# Designing a minibinder for a peptide N-acetyltransferase

How can a small protein hold on to a surface where greasy patches lie among opposite charges? This site on a peptide N-acetyltransferase from Bdellovibrionales spreads across strands and loops that mix aromatic rings with arginines and acidic side chains. A binder must cover the nonpolar parts while leaving the polar groups with partners, and covering a charge without one is costly.

Target sequence: MQTFDDYGEITVLTKSHGQQIWDVLQEAYGSAGCPVGGTWNKELLKQELKHGQGIGLMGPKGLTSFVLYRHFDEHREITALATHPSRQKKGDMRYLLTYLIERRSPSERIWLEVHAENTPAQHLYKNLGFEEVGRRPRYYRDGGDAVLFHLGTF

Starting minibinder, 66 residues: MVVEMTIAEVKEILSNPYAKVFLPGDNRLYFLAEKDGRKYLINFEGDKARVYIDPDIDLDAIRARP

Predicted structure:
Amino acid sequence: MQTFDDYGEITVLTKSHGQQIWDVLQEAYGSAGCPVGGTWNKELLKQELKHGQGIGLMGPKGLTSFVLYRHFDEHREITALATHPSRQKKGDMRYLLTYLIERRSPSERIWLEVHAENTPAQHLYKNLGFEEVGRRPRYYRDGGDAVLFHLGTF
Amino acid sequence: MVVEMTIAEVKEILSNPYAKVFLPGDNRLYFLAEKDGRKYLINFEGDKARVYIDPDIDLDAIRARP
Repeated sequence: MQTFDDYGEITVLTKSHGQQIWDVLQEAYGSAGCPVGGTWNKELLKQELKHGQGIGLMGPKGLTSFVLYRHFDEHREITALATHPSRQKKGDMRYLLTYLIERRSPSERIWLEVHAENTPAQHLYKNLGFEEVGRRPRYYRDGGDAVLFHLGTF
Repeated sequence: MVVEMTIAEVKEILSNPYAKVFLPGDNRLYFLAEKDGRKYLINFEGDKARVYIDPDIDLDAIRARP
């Protein structure tokens, strides 16, 4: 059983964390069939880190979870997120997303897209106050829909 | 043509194929959707969305986001 200190520290991610982010992506999505999984390669990740920002949880053994995002004036788009399988279902992603949400400017909207069949993720986002505002039919390679969520002022 | 829509009204349009786009010289996020042969350019402001129906813009000059 882990203590609060085993969550690790929220850390701003840079290009130097690229390998650790890659490893978490491969472990989280390589066996789960997630829409972000098999479609990422190292060059795409390098470009995302160059043009965007990220935060993660750094534990004693390294990075355990992360959220990557981009800013567009009063919008923030989450472009990738994952938690290492050894840390899943322990609240890590809820903790990271809460940190991101609480530090947003009052008028900033946060956007994300998620596979329509990823029910646990959608449940998490709805509990954090995200609302479904669109749907891309048959967007993913497996033929699944992407659901568009946002968090913001109406 | 420009209209103002609620989030619920926009959801029907955004339940069709769309792209995330930027206009030249504009750092705001837009959604470009197609429904029933018409194009909709959508920007969210406040609690509403501004929707440009069949906008007279140069589609080759806009930049899509993956």

All structures and shifts in binding described here come from computation, not experiment. Each trial alters the incumbent, the best design so far.

## Trial 1: N27K/L29H/E45Y

In the binder's loops, N27 rests against target D73 and L29 against target H75, while strand residue E45 grazes target R109. What follows from N27K/L29H/E45Y?

Prediction: Predicted binding is much weaker, and no reliable pose emerges. Replacing leucine with a more polar histidine may cost nonpolar contact, but the three changes cannot be separated.

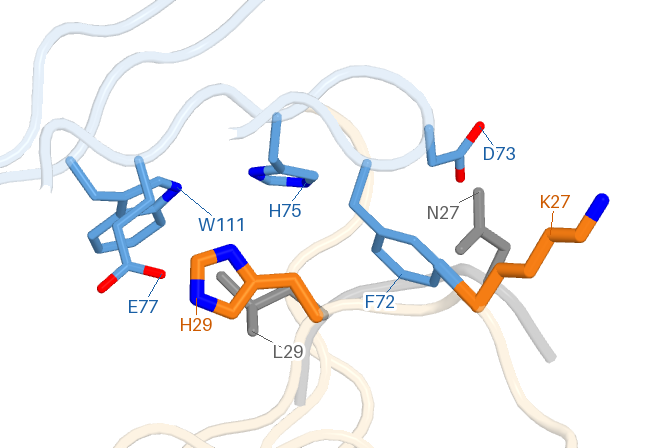
L29H and N27K near target F72, D73, H75, E77 and W111, with old side chains in gray, new ones in orange and target residues in blue. The close-ups each come from a single predicted structure, whose polar contacts are dashed; the text follows the consensus of the predictions, so the two can differ.

## Trial 2: N16S

The binder's loop residue N16 only brushes target R135 and P137. How does the shorter serine of N16S fare?

Prediction: Predicted affinity decreases, and the binder's placement becomes uncertain. Such faint original contacts do not explain the loss.

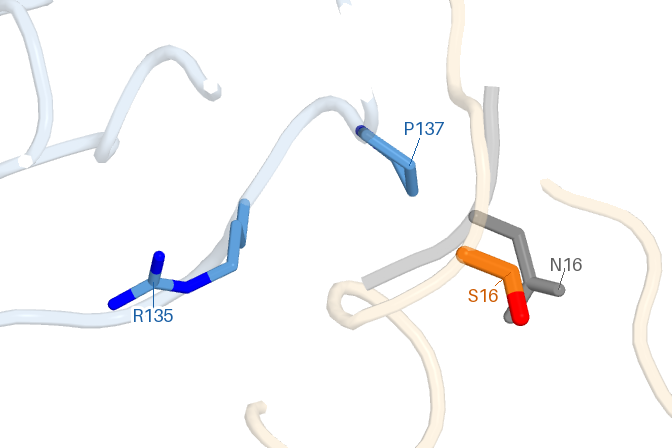
N16S beside target R135 and P137.

## Trial 3: L29Y/P66N

Binder L29 lies against target H75, and the terminal P66 skims target E77. What does L29Y/P66N do?

Prediction: The pair is expected to reduce affinity sharply, and it yields no trustworthy pose. Tyrosine may be awkward in leucine's place, though P66N could also contribute.

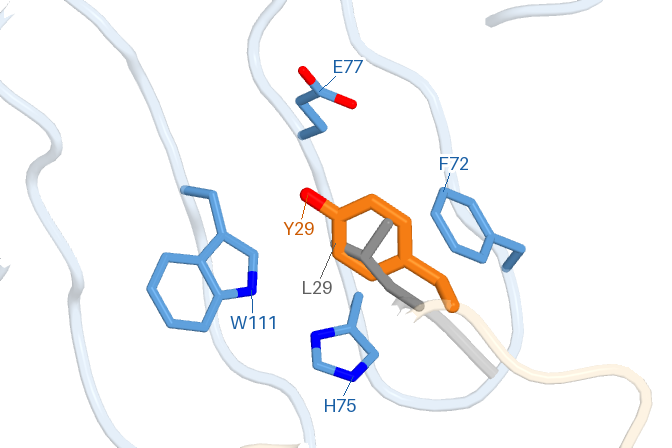
L29Y with target F72, H75, E77 and W111.

## Trial 4: N16W/Y18E/L29F

Binder Y18, on a strand, hydrogen-bonds to target E113, makes a backbone hydrogen bond with R136, and lies against R136 and L148. Binder N16 grazes target R135 and P137, and L29 meets target H75. How does N16W/Y18E/L29F compare?

Prediction: It underperforms badly in silico, with no dependable pose. Y18E removes a ring and puts an acid near target E113, a plausible penalty, but the two new aromatic residues may matter too.

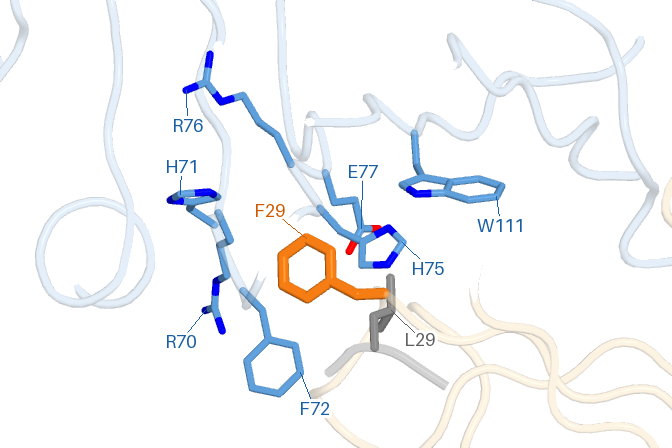
L29F near target R70, F72, H75, E77 and W111.

## Trial 5: F22V

The binder's loop residue F22 sits against target F72. What happens when F22V trades its ring for a small branched side chain?

Prediction: Predicted affinity increases greatly, and this design becomes the incumbent. V22 still contacts target F72. Binder Y18 now also packs against target R135, K20 against target E113, and N27 forms a backbone-to-backbone hydrogen bond with target D73. The smaller residue probably lets its neighbors settle closer.

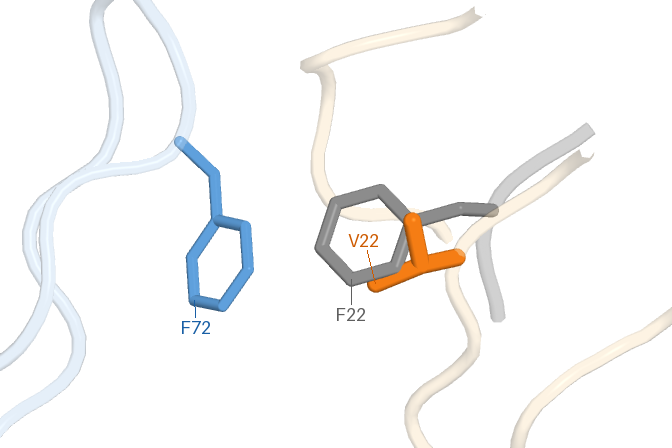
F22V next to target F72.

## Trial 6: A19R/D26E/Y52D

Binder A19, on a strand, just reaches target R136. Neither D26 in a loop nor Y52 on another strand keeps steady contact with the target. What is the effect of A19R/D26E/Y52D?

Prediction: The set is computed to be favorable, and all three changes carry forward. Their own contacts stay minimal or absent. Elsewhere, binder N27 gains packing with target F72 and P66 a backbone hydrogen bond to target R136, while R28 stops resting on target D73. The benefit seems indirect and cannot be assigned to one change.

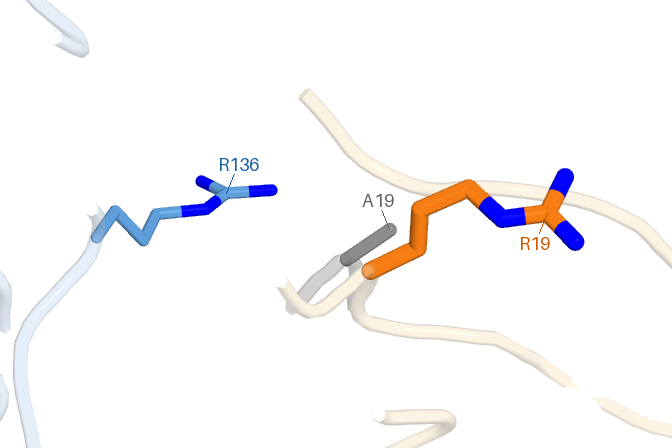
A19R beside target R136.

## Trial 7: L14Y/L29Q/E45Y

Binder L14, in the helix, shares a backbone hydrogen bond with target R135. In the incumbent, L29 nestles among target F72, H75 and W111, and E45 grazes target R109. What comes of L14Y/L29Q/E45Y?

Prediction: Predicted binding is far weaker, and no convincing pose is found. Glutamine's amide may suit that aromatic cluster poorly, although either tyrosine could share the blame.

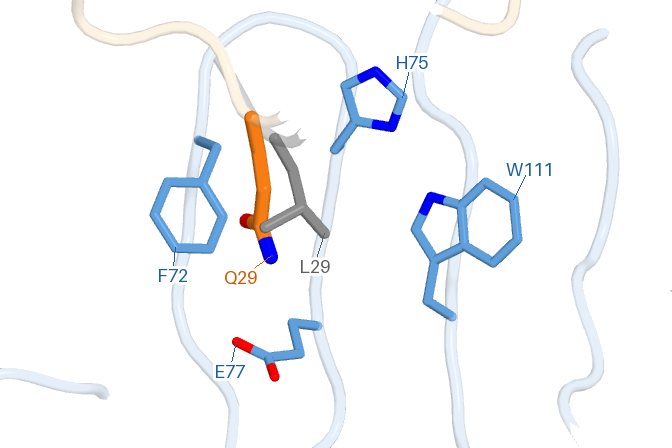
L29Q, laid onto the earlier design's pose, with target F72, H75, E77 and W111.

## Trial 8: N16S/N43Y

Binder N16 lightly touches target R135 and P137, and strand residue N43 lightly touches target H75. How does N16S/N43Y perform?

Prediction: It outperforms the incumbent in silico, and both changes are kept. S16 only grazes target R135, whereas Y43 packs against target H75. Since N16S alone was unfavorable in an earlier design, the tyrosine is the likelier source of the gain, though this trial does not isolate it.

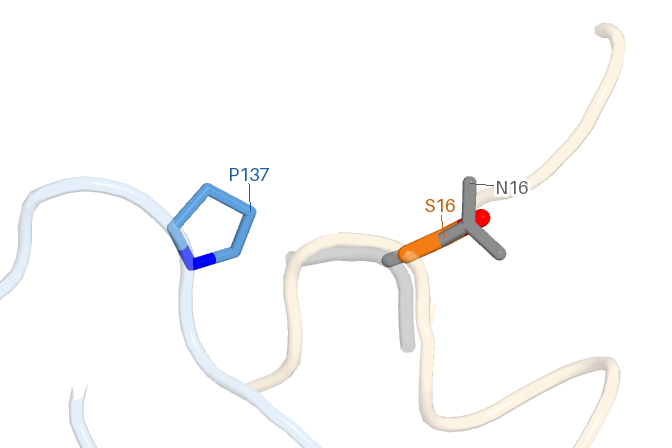
N16S near target P137.

## Trial 9: Y43S

Binder Y43 now leans on target H75. What does Y43S do, keeping a hydroxyl but no ring?

Prediction: The change is expected to reduce affinity, so Y43 stays. Serine makes no lasting target contact, and new packing between binder K20 and target E77 does not compensate. This suggests that the ring's reach toward H75 is what counts.

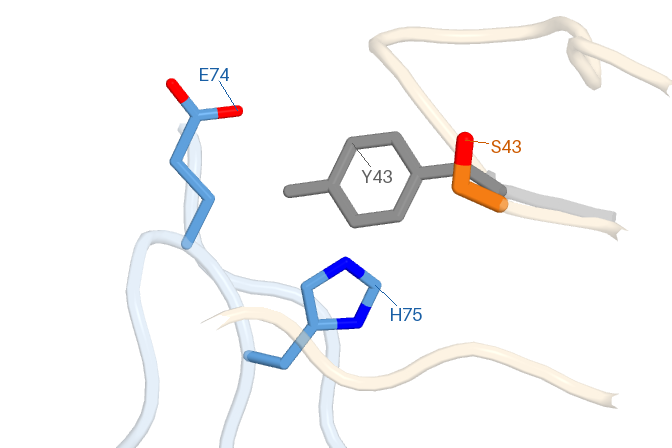
Y43S with target E74 and H75.

## Trial 10: L14M/N27F

Binder L14 bonds to target R135 through the backbone. Binder N27 packs against target F72 and hydrogen-bonds to D73 through both backbone and side chain. Where does L14M/N27F lead?

Prediction: Predicted affinity decreases steeply. Both backbone bonds survive, and binder Y18 gains contact with target G134, but F27 loses the side-chain bond to D73 and the packing on F72. Those losses are a likely cause, with methionine's part unresolved.

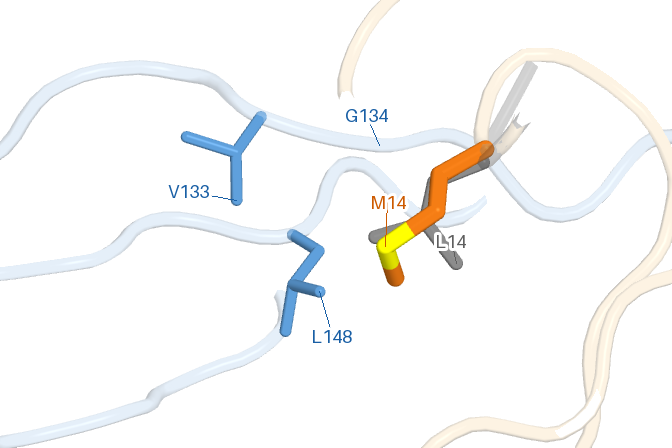
L14M near target V133, G134 and L148.

## Trial 11: I7L/V22P/R63Q

In the binder's helix, I7 rests on target H150. Binder V22 contacts target F72, and loop residue R63 has no regular partner on the target. What results from I7L/V22P/R63Q?

Prediction: The combination is computed to be strongly unfavorable. L7 scarcely reaches H150, and neither P22 nor Q63 holds a target contact. Binder Y18, K20 and R65 lose packing with target R135, E113 and F72, respectively, while K20 and L29 gain it with target E77. Proline's constrained backbone or leucine's different branching may shift the fit.

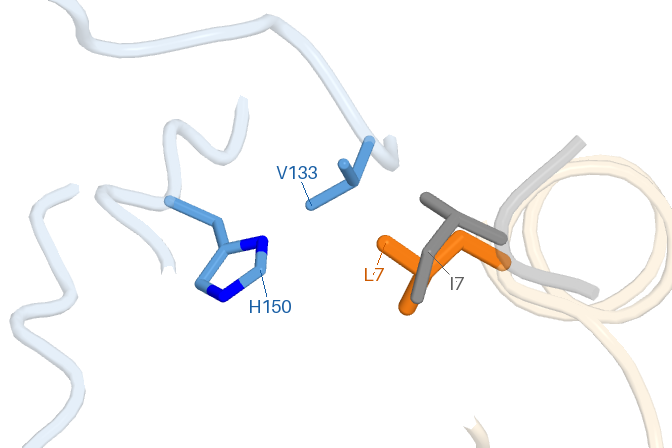
I7L beside target V133 and H150.

## Trial 12: Y18F/F31I

Binder Y18 hydrogen-bonds to target E113 and R136 and packs against R135, R136 and L148. Strand residue F31 spans target W111 and L148. How does Y18F/F31I fare?

Prediction: Predicted binding is much weaker. F18 keeps the packing and adds target G134, but both hydrogen bonds disappear, and I31 reaches only W111. The missing hydroxyl and the reduced coverage of L148 could each be costly.

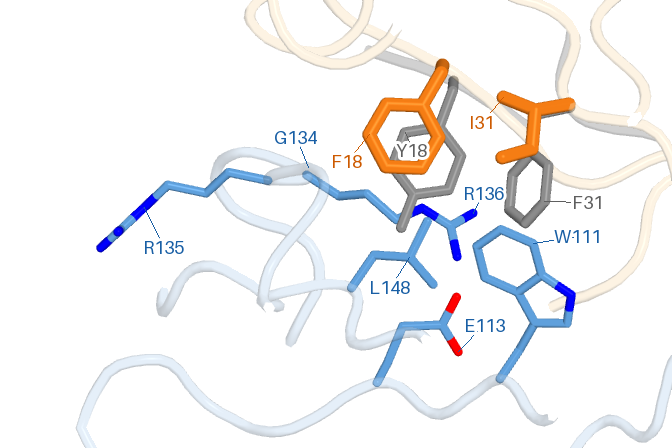
Y18F and F31I with target W111, E113, G134, R135, R136 and L148.

## Trial 13: N27K

Binder N27 lies against target F72 and hydrogen-bonds to the acidic D73. What happens when N27K alone puts a positive charge here?

Prediction: It underperforms in silico. K27 merely brushes F72 and D73, forming no salt bridge and losing the hydrogen bonds, although binder K20 picks up contact with target E77. A short amide apparently fits this loop better than a long, flexible cation.

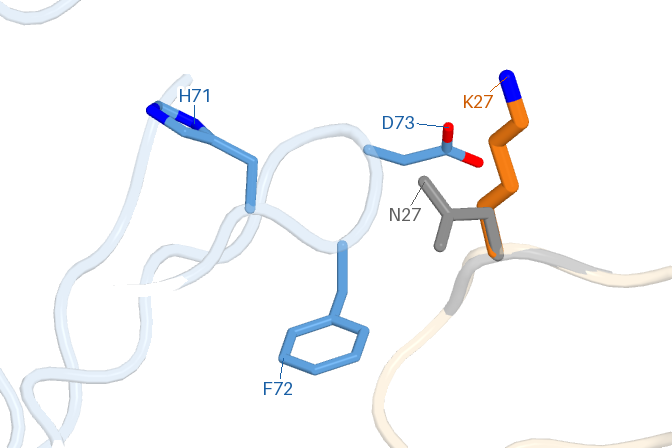
N27K near target H71, F72 and D73.

## Trial 14: N27D/P66V

Binder N27 engages target F72 and D73, and P66 makes a backbone hydrogen bond to target R136. What is the effect of N27D/P66V?

Prediction: The pair is expected to reduce affinity greatly, and the pose is left unresolved. Aspartate resembles asparagine in shape but cannot normally donate a side-chain hydrogen bond, and it may repel D73. The effect of P66V is not separable.

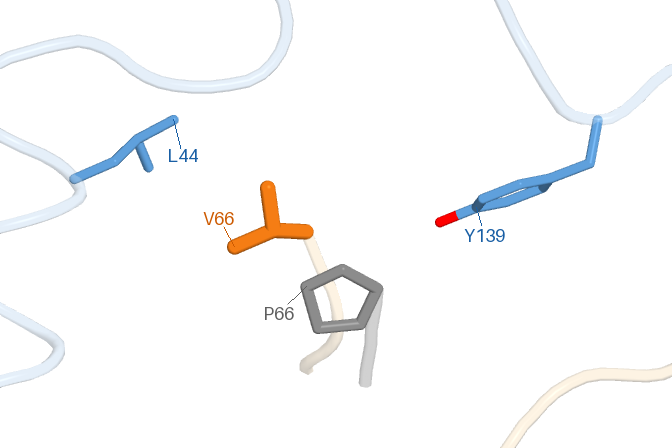
P66V, laid onto the earlier design's pose, with target L44 and Y139.

## Trial 15: Y18F/L29P

Binder Y18 links target E113 with R135, R136 and L148, while L29 sits among target F72, H75 and W111. How does Y18F/L29P compare?

Prediction: Predicted affinity decreases sharply, and no credible pose remains. Phenylalanine lacks a hydroxyl for E113, and proline may distort the loop and cover less of the aromatic cluster. Either could be responsible.

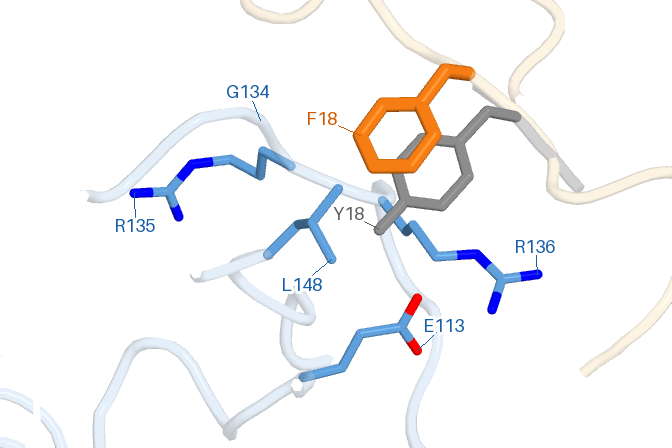
Y18F with target E113, G134, R135, R136 and L148.

## Trial 16: F44D

The binder's strand residue F44 packs against target R109, W111 and H150 and makes a backbone hydrogen bond to H75. What does F44D do by placing an acid beside that arginine?

Prediction: The change is computed to be highly unfavorable, despite new contacts. D44 gains a salt bridge and backbone bond with target R109, a hydrogen bond to H150, and packing with H75 and F154. Binder I7 also gains target V133 and F154, and L29 gains target E77. However, L29 loses target W111, and binder G46 loses its backbone bond to R109. The polar bonds probably cannot repay the cost of removing a ring and stripping water from a carboxylate.

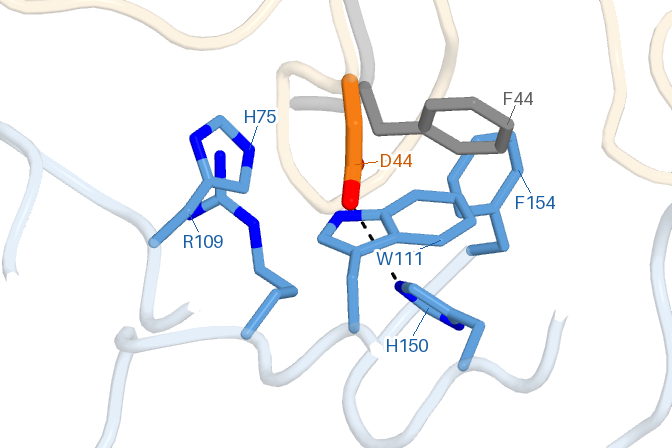
F44D among target H75, R109, W111, H150 and F154.

## The best design

The best design comes from trial 8 and carries N16S/A19R/F22V/D26E/N43Y/Y52D. Its predicted binding is far stronger than that of the start, and its interface is modelled with confidence.

Final sequence: MVVEMTIAEVKEILSSPYRKVVLPGENRLYFLAEKDGRKYLIYFEGDKARVDIDPDIDLDAIRARP

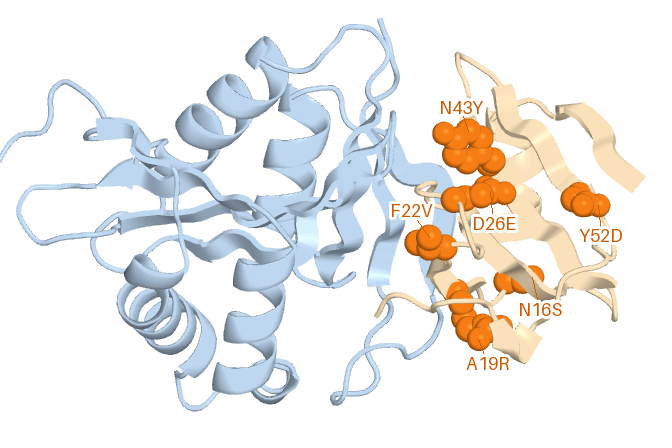
The final complex, with the target in pale blue, the binder in pale orange and side chains that differ from the start as orange spheres.

## What this target wants from a binder

The predictions favor nonpolar coverage of the target's aromatic residues. Single changes support a compact valine at binder position 22 against target F72, a tyrosine at 43 against H75, and a phenylalanine at 44 over R109, W111 and H150. They also support asparagine at 27, a short neutral amide that bonds to target D73.

The predictions further favor keeping binder Y18, with a hydroxyl for target E113 and a ring for R135, R136 and L148. The hydrophobic I7, L29 and F31 appear to suit target H150, W111 and their neighbors. This evidence is less direct, since these positions changed only alongside others. Binder K20 and R65 supply modelled salt bridges to target E77, with K20 also reaching E113, but neither was varied. Backbone bonds from binder L14, G46 and P66 to target R135, R109 and R136 round out the interface.

The predictions argue against an acid at binder position 44, phenylalanine at 22, serine at 43 and lysine at 27. More tentatively, they discourage aspartate or phenylalanine at 27, proline at 22, removing the hydroxyl at 18 and replacing L29. Here, a charge that looks complementary is not expected to make up for a lost close fit.